# Designing a minibinder against a nucleotide kinase

A phenylalanine on a loop marked the binding site of this nucleotide kinase from Eubacteriales. Nearby lay a tryptophan-lined hydrophobic patch and an arginine-bearing helix. All structures and outcomes described here were predicted by computation, and none was measured.

Target sequence: MKKLIFISGTMGVGKSTVSERLYRELDDAVYLDGDWCWKMHPFVVSEENKRMVLENIAFLLRQFLENPSFQYVVFCWVMQEEAIAKELLRRLEGCAYELYRFKLVCNPDALRARLQSNVDVGLREAEVIERSVARLPLYEAVGGVPLDVGEMTVEETVETIRKRLKTAFR

Starting binder: HRLSPEARATLRELARRLMRVEISPREVIDELKEAIRTEERDEVAQTFVDDVLALGDDDDFPFLQSIYYSLD

Predicted starting complex, target first:
């Protein structure tokens, strides 16, 4: 049975880093970042673009799930509202897969420290630190296994995910 | 159709409060939902997103793209 892995979290928790490491460590894996489907210029958020992006993500995920080359499909996106994940899964009805949902969380001070490190090396503007921290509570209502990345390295987070992929049926 | 002057001013202030962390993202979503009870949804959402874009940067885009999903 193919495995579909959802990885969510606010900016700065390391979603992309964890997802990039995870899919490279899995045999026969493919990776999609939902933000890639929003790469447009100028950035235009409209009802039409919202629908298009969701349709494109669902199409790509279905294509991956139906392709015999892949046993693991890793999908990384903010998914700060449960309704987003539910709508994607509704569009994947009829595909044969096991769903694994993880949400990367950490206490506010740990997230501040991570983001401050990024600011110190010029990767992010300082003003985004408190905005991302303020978004952490949105994930309380989002489904998935919480992984506290403030207490774990990337390697430990990936290993925890991999262990759950091996034992989730049992 | 364009927003009333009062609604436009309210949305601009809401964006400023969000970006200064004077209001939580959940409260912002609730305020936007209230605004679409009397104003056109796409105009409310697009106006708010444009105001936040003017105040923020690319790191806010994932949150902004999700606003429309939150208003369903």
């Amino acid at each position: 049975m193919k495995k579909l892995i959802f990885i969510s979290g606010t900016m700065g928790v390391g979603k992309s880093t964890v997802s990039e490491r995870l899919y490279r460590e899995l045999d026969d894996a493919v990776y999609l970042d939902g933000d890639w489907c929003w790469k447009m210029h100028p950035f235009v958020v409209s009802e039409e673009n919202k629908r298009m992006v969701l349709e494109n993500i669902a199409f790509l995920l279905r294509q991956f799930l139906e392709n015999p080359s892949f046993q693991y499909v890793v999908f990384c996106w903010v998914m700060q509202e449960e309704a987003i994940a539910k709508e994607l899964l509704r569009r994947l009805e009829g595909c044969a897969y096991e769903l694994y949902r993880f949400k990367l969380v950490c206490n506010p001070d740990a997230l501040r420290a991570r983001l401050q490190s990024n600011v110190d090396v010029g990767l992010r503007e300082a003003e985004v630190i408190e905005r991302s921290v303020a978004r952490l509570p949105l994930y309380e209502a989002v489904g998935g296994v919480p992984l506290d990345v403030g207490e774990m390295t990337v390697e430990e987070t990936v290993e925890t995910i991999r262990k759950r992929l091996k034992t989730a049926f049992r | 159709h364009r927003l009333s002057p009062e609604a436009r001013a309210t949305l601009r202030e809401l964006a400023r409060r969000l970006m200064r962390v004077e209001i939580s993202p959940r409260e912002v979503i609730d305020e936007l939902k209230e605004a679409i009870r009397t104003e056109e949804r796409d105009e409310v959402a697009q106006t708010f997103v444009d105001d936040v874009l003017a105040l923020g940067d690319d790191d806010d885009f994932p949150f902004l793209q999700s606003i429309y999903y939150s208003l369903d």

The binder had 72 residues in four helices. Helices 1 and 2 met the target around R131 and R135, helix 3 lay along the target's F43 loop, and helix 4 reached both regions and the patch at target W38 and W77. Each candidate was made from the best design so far, called the reference, and compared with it. All swaps were in the binder.

## Candidate 1: L18->R/F61->L

L18->R/F61->L was predicted to be deleterious. L18 in helix 1 had grazed target R131, and F61 in helix 4 had rested against target F43. The candidate could not be placed reliably on the target, so charge repulsion at position 18 and lost aromatic packing at 61 were only possible explanations.

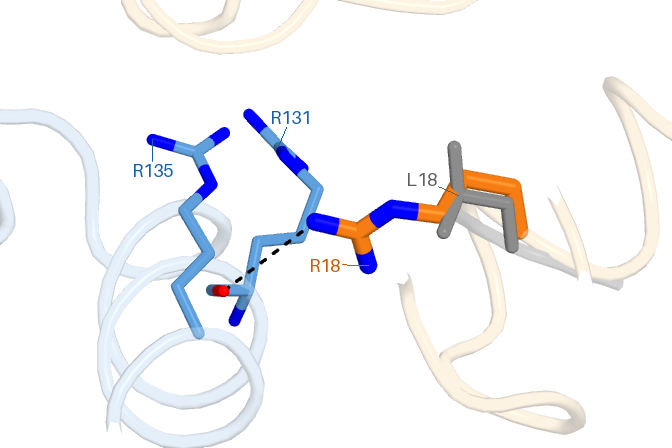
L18->R beside target R131 and R135, with the old side chain gray, the new one orange and target residues blue. Each close-up shows one of several predicted models, with close polar atoms joined by dashes; the text goes by what most predictions agree on, which may be fewer bonds.

## Candidate 2: M19->F/V49->A/F61->Q

Predicted binding was improved by M19->F/V49->A/F61->Q, which became the reference. In helix 1, F19 kept the contact with target R131 and also reached E127. In helix 3, A49 touched target F43, whereas valine had touched V45. Q61 stayed against target F43 while its amide added a hydrogen bond to the W38 backbone. That bond may have helped, but no swap was tested alone.

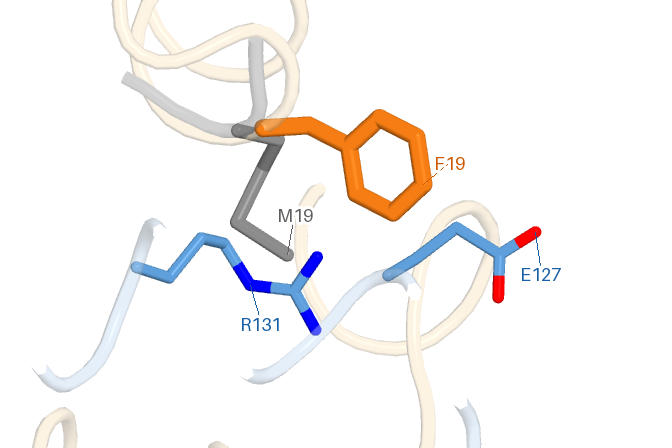
M19->F with target E127 and R131.

## Candidate 3: A49->K/Q65->W

The calculation strongly disfavored A49->K/Q65->W. Both original residues had touched target F43, and Q65 in helix 4 had also lain against target W38 and hydrogen-bonded to W77. No dependable binding mode emerged. The larger side chains may have crowded the loop, and tryptophan lacked glutamine's amide.

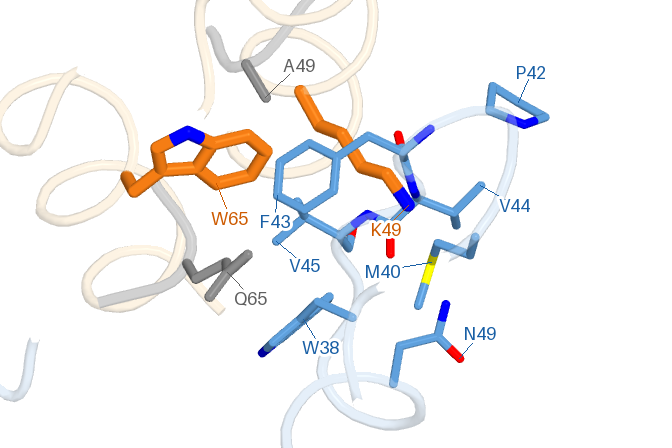
Q65->W and A49->K overlaid on the reference pose, near target W38, F43 and V45.

## Candidate 4: Q61->M/I67->S

Q61->M/I67->S, both in helix 4, was predicted to be highly damaging. The methionine side chain could not reproduce Q61's hydrogen bond to the target W38 backbone, although the starting phenylalanine had lacked it too. I67 had only brushed target Q80, so serine may instead have weakened the binder's own packing. The modelled complex was too uncertain to tell.

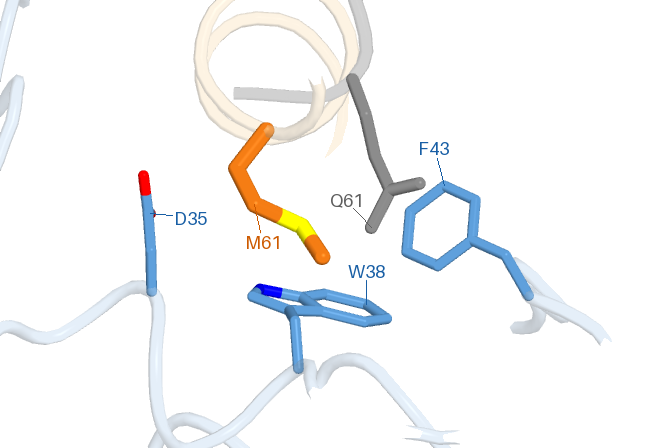
Q61->M among target D35, W38 and F43.

## Candidate 5: P25->W/Q46->V/S66->T

With P25->W/Q46->V/S66->T, predicted binding was sharply reduced. P25 in helix 2 had fitted against target A134, R135 and L138. Q46 in helix 3 had hydrogen-bonded to the target backbone at F43 and V45, as had S66 in helix 4 at Q80. The candidate found no convincing placement, perhaps because tryptophan was too bulky or because valine had no polar group to hold the loop.

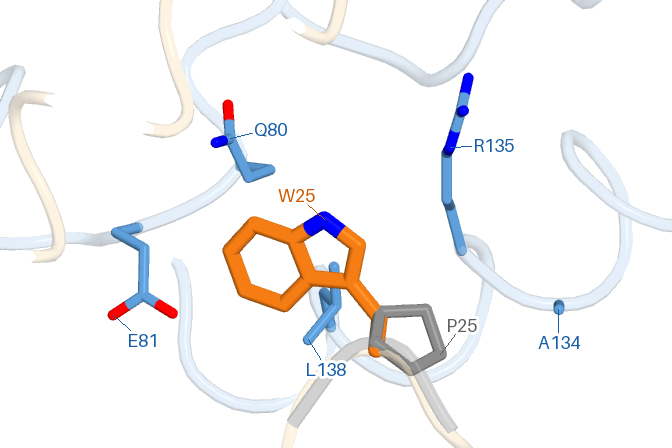
P25->W near target A134, R135 and L138.

## Candidate 6: L53->K/L64->I

L53->K/L64->I was disfavored by the calculation. The leucines, in helices 3 and 4, had both leaned on target F43. Lysine would bring a charge beside that ring, while isoleucine would keep the hydrophobicity but move the branch point. Either could have spoiled the fit, though the new contacts remained unresolved.

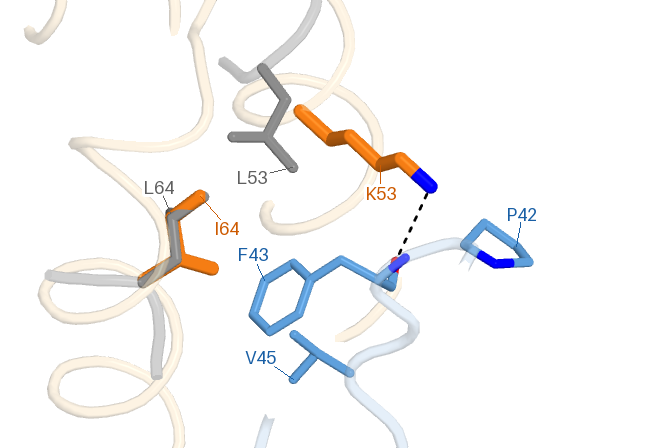
L53->K and L64->I around target P42, F43 and V45.

## Candidate 7: F19->M/Q61->E

F19->M/Q61->E was predicted to be beneficial and was carried forward. The restored M19 touched target R131 but not E127. E61 remained against target F43 without the hydrogen bond to the W38 backbone. These losses did not explain the gain, but they suggested that the bond was dispensable.

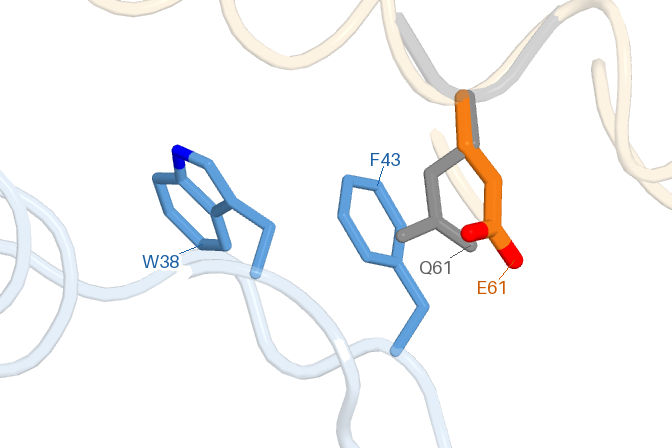
Q61->E beside target W38 and F43.

## Candidate 8: R26->L/E61->Q

The calculation favored R26->L/E61->Q, making it the reference. In helix 2, L26 gave up arginine's salt bridge to target E81 but still touched target L138, a suitable nonpolar partner. Q61 regained its bond to the target W38 backbone, and binder F63 shifted from target Q80 to L138. Either swap could have supplied the benefit, and the salt bridge appeared unnecessary.

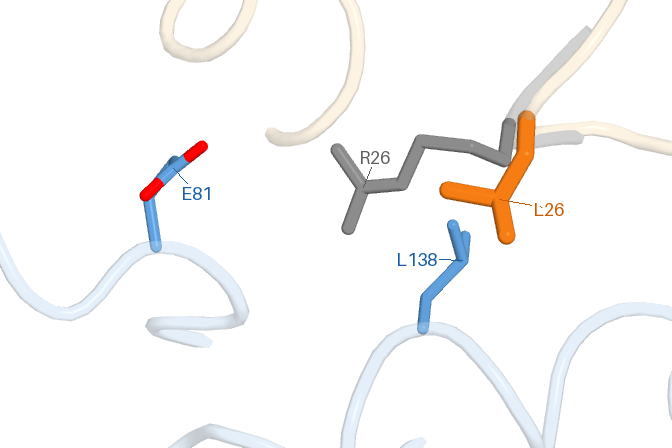
R26->L with target E81 and L138.

## Candidate 9: D42->E/D60->N

D42->E/D60->N was predicted to be strongly deleterious. In helix 3, E42 kept aspartate's contact with target S46 and its bond to the E47 backbone, but now also pressed against that like-charged residue. In helix 4, neutral N60 replaced salt bridges to target R131 and R135 with a hydrogen bond to R135. Lost charge pairing seemed the likelier cause, though the swaps were not separated.

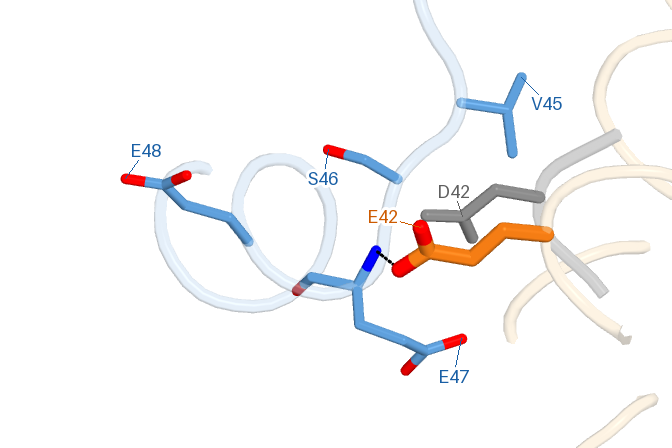
D42->E alongside target V45, S46, E47 and E48.

## Candidate 10: V21->A/Y69->Q

Predicted binding was greatly reduced by V21->A/Y69->Q. Shortening V21, in the loop after helix 1, preserved contact with target E130 but lost R131. Y69 in helix 4 had nestled among target W38, K50, L54, W77 and I84. Glutamine kept tyrosine's hydrogen bond to the K50 backbone but no longer reached W38, suggesting that this bond could not compensate for a missing ring.

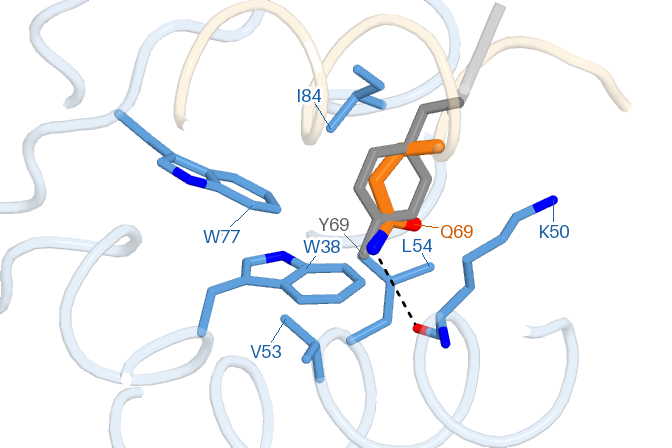
Y69->Q among target W38, K50, L54, W77 and I84.

## Candidate 11: Q46->W/F63->D/Y69->W

Q46->W/F63->D/Y69->W was heavily disfavored by the calculation, and no reliable complex was obtained. The swaps removed the Q46 amide that had held the target's F43 loop and the F63 ring in helix 4 that had covered target R135 and L138. W69 remained aromatic but may have been too large for tyrosine's pocket.

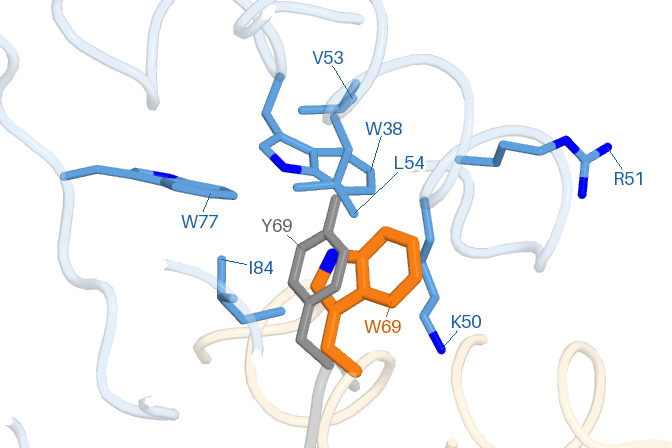
Y69->W superimposed on the reference pose, with target W38, K50, L54 and W77.

## Candidate 12: D42->E/Y68->R/Y69->N

D42->E/Y68->R/Y69->N was predicted to be severely damaging. Y68 in helix 4 had touched target V45 and bonded through its backbone to K50, which an arginine might repel. N69 was probably too small and polar for the pocket, and E42 lengthened an acid near target E47. With the binder's placement uncertain, these remained inferences.

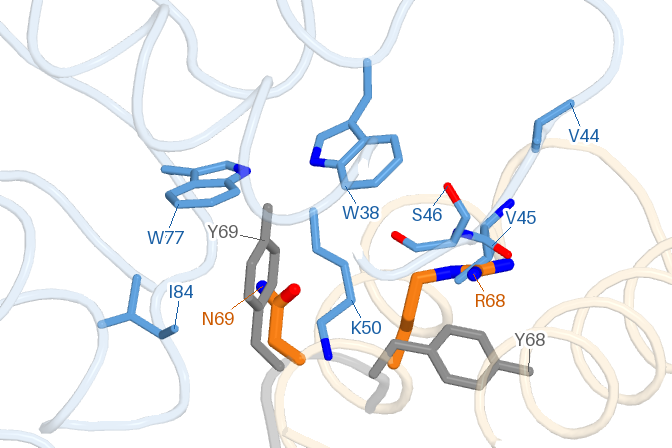
Y69->N and Y68->R laid onto the reference pose, near target W38, V45, K50 and W77.

## Candidate 13: P25->R/D50->Q/L64->S

P25->R/D50->Q/L64->S left predicted binding much reduced, with no well-defined docking. Arginine put a positive charge where P25 had met target R135, and serine removed the hydrophobic surface that L64 had offered target F43. D50 in helix 3 had only skimmed that ring, making its swap a less obvious cause.

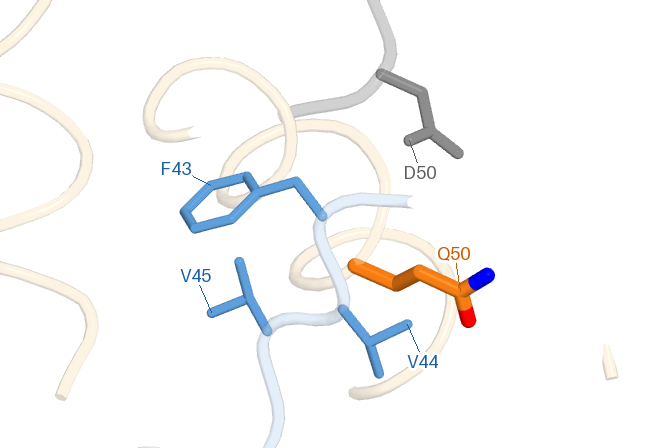
D50->Q overlaid on the reference pose, beside target F43, V44 and V45.

## Candidate 14: F63->N/Y69->M

The calculation strongly disfavored F63->N/Y69->M. Helix 4 lost both the ring facing target R135 and L138 and the ring beside target W38 and W77. The new contacts could not be assigned with confidence, but a small amide and a flexible methionine were plausibly poor substitutes for broad, rigid surfaces.

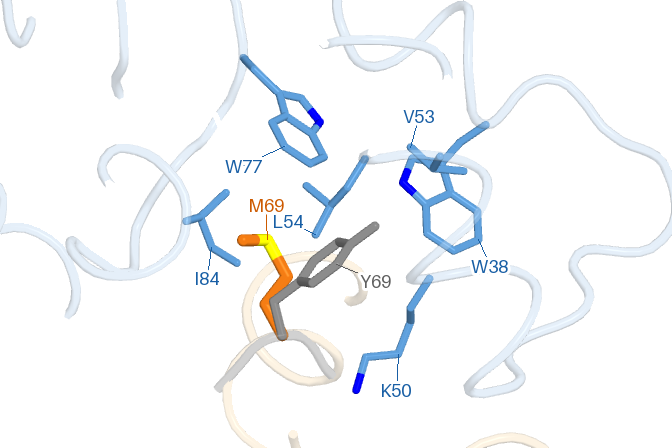
Y69->M placed on the reference pose, among target W38, L54, W77 and I84.

## Candidate 15: D59->E/D60->E/L64->K

D59->E/D60->E/L64->K, all in helix 4, was predicted to be highly deleterious. D59 had touched target M11 and paired with R124, while D60 had paired with target R131 and R135. Glutamate preserved their charges but extended their reach, and lysine replaced a hydrophobic partner of target F43. No trustworthy arrangement emerged to distinguish these effects.

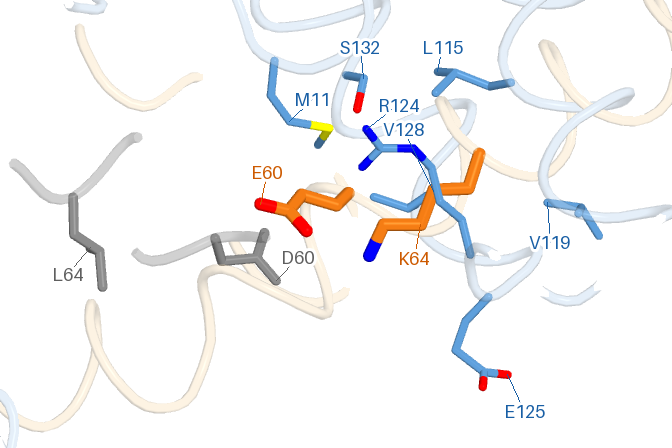
D60->E and L64->K superimposed on the reference pose, with target M11, R124, V128 and S132.

## Candidate 16: R41->K/D51->A/Y69->F

R41->K/D51->A/Y69->F was predicted to be advantageous and became the reference. In helix 3, K41 kept the salt bridge to target E47 and remained near the like-charged K50. Position 51 had no persistent target contact before or after, although alanine may have stabilized that helix. F69 lost the bond to the target K50 backbone but retained tyrosine's packing partners, suggesting that the ring mattered more than the hydroxyl. Binder S66 also gained contact with target Y139. No single swap could be credited.

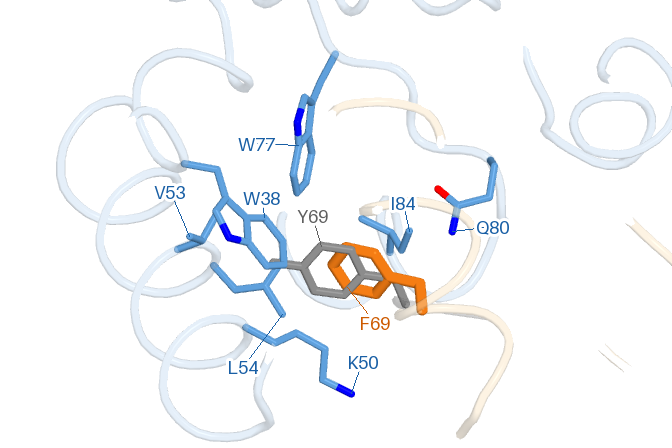
Y69->F among target W38, K50, L54, W77 and I84.

## Candidate 17: Q65->R/F69->L

Predicted binding was steeply reduced by Q65->R/F69->L. R65 still touched target W38 and F43 but exchanged the hydrogen bond to W77 for a salt bridge to D35. L69 touched target K50, Q80 and I84 but lost W38, L54 and W77. The new charge pair apparently could not offset the lost bond and the emptier pocket.

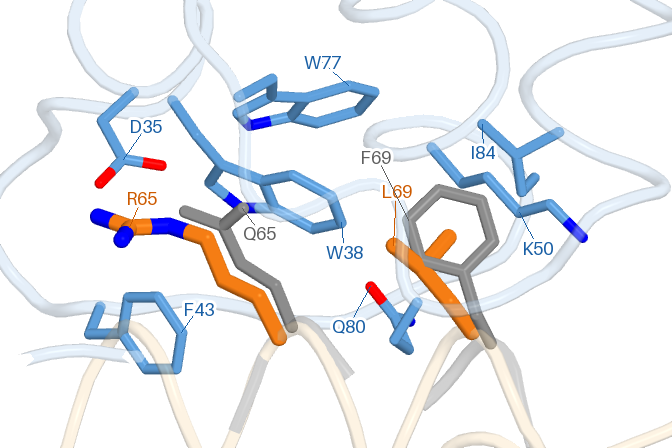
F69->L and Q65->R with target D35, W38, F43, W77 and I84.

## The resulting design

Candidate 16 was the best overall, with predicted binding greatly improved over the start. It carried R26->L/R41->K/V49->A/D51->A/F61->Q/Y69->F.

Final binder: HRLSPEARATLRELARRLMRVEISPLEVIDELKEAIRTEEKDEVAQTFADAVLALGDDDDQPFLQSIYFSLD

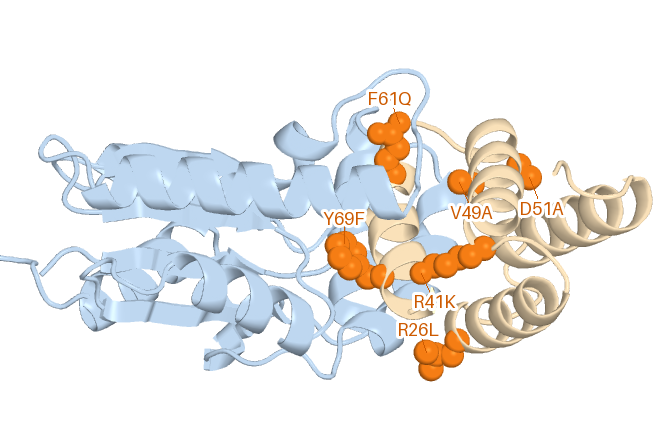
The final complex, with the target pale blue, the binder pale orange and side chains differing from the start as orange spheres.

## What the predictions favored

Because swaps always came in groups, the preferences at individual positions were inferred. Helix 4 carried most of the interface. The predictions favored phenylalanine or tyrosine at binder position 69, in the pocket beside target W38 and W77; every candidate with a polar amide, leucine, methionine or tryptophan there fared much worse. They also favored keeping binder F63 against target R135 and L138, and binder Q65 bonded to target W77.

Around target F43, the favored designs kept leucines at binder positions 53 and 64, with Q46 bonding to the loop backbone, while position 61 accommodated glutamine or glutamate. Along the target's arginine-rich stretch, they kept aspartates at 59 and 60, valine at 21 and a compact proline at 25.

The changes to avoid were adding bulk at 25 or 65, putting lysine or serine in place of the leucines beside target F43, altering the acid at 60, and removing the rings at 63 and 69. Overall, the predictions favored preserving close hydrophobic packing and the aspartate–arginine pairs, even where other polar contacts were given up.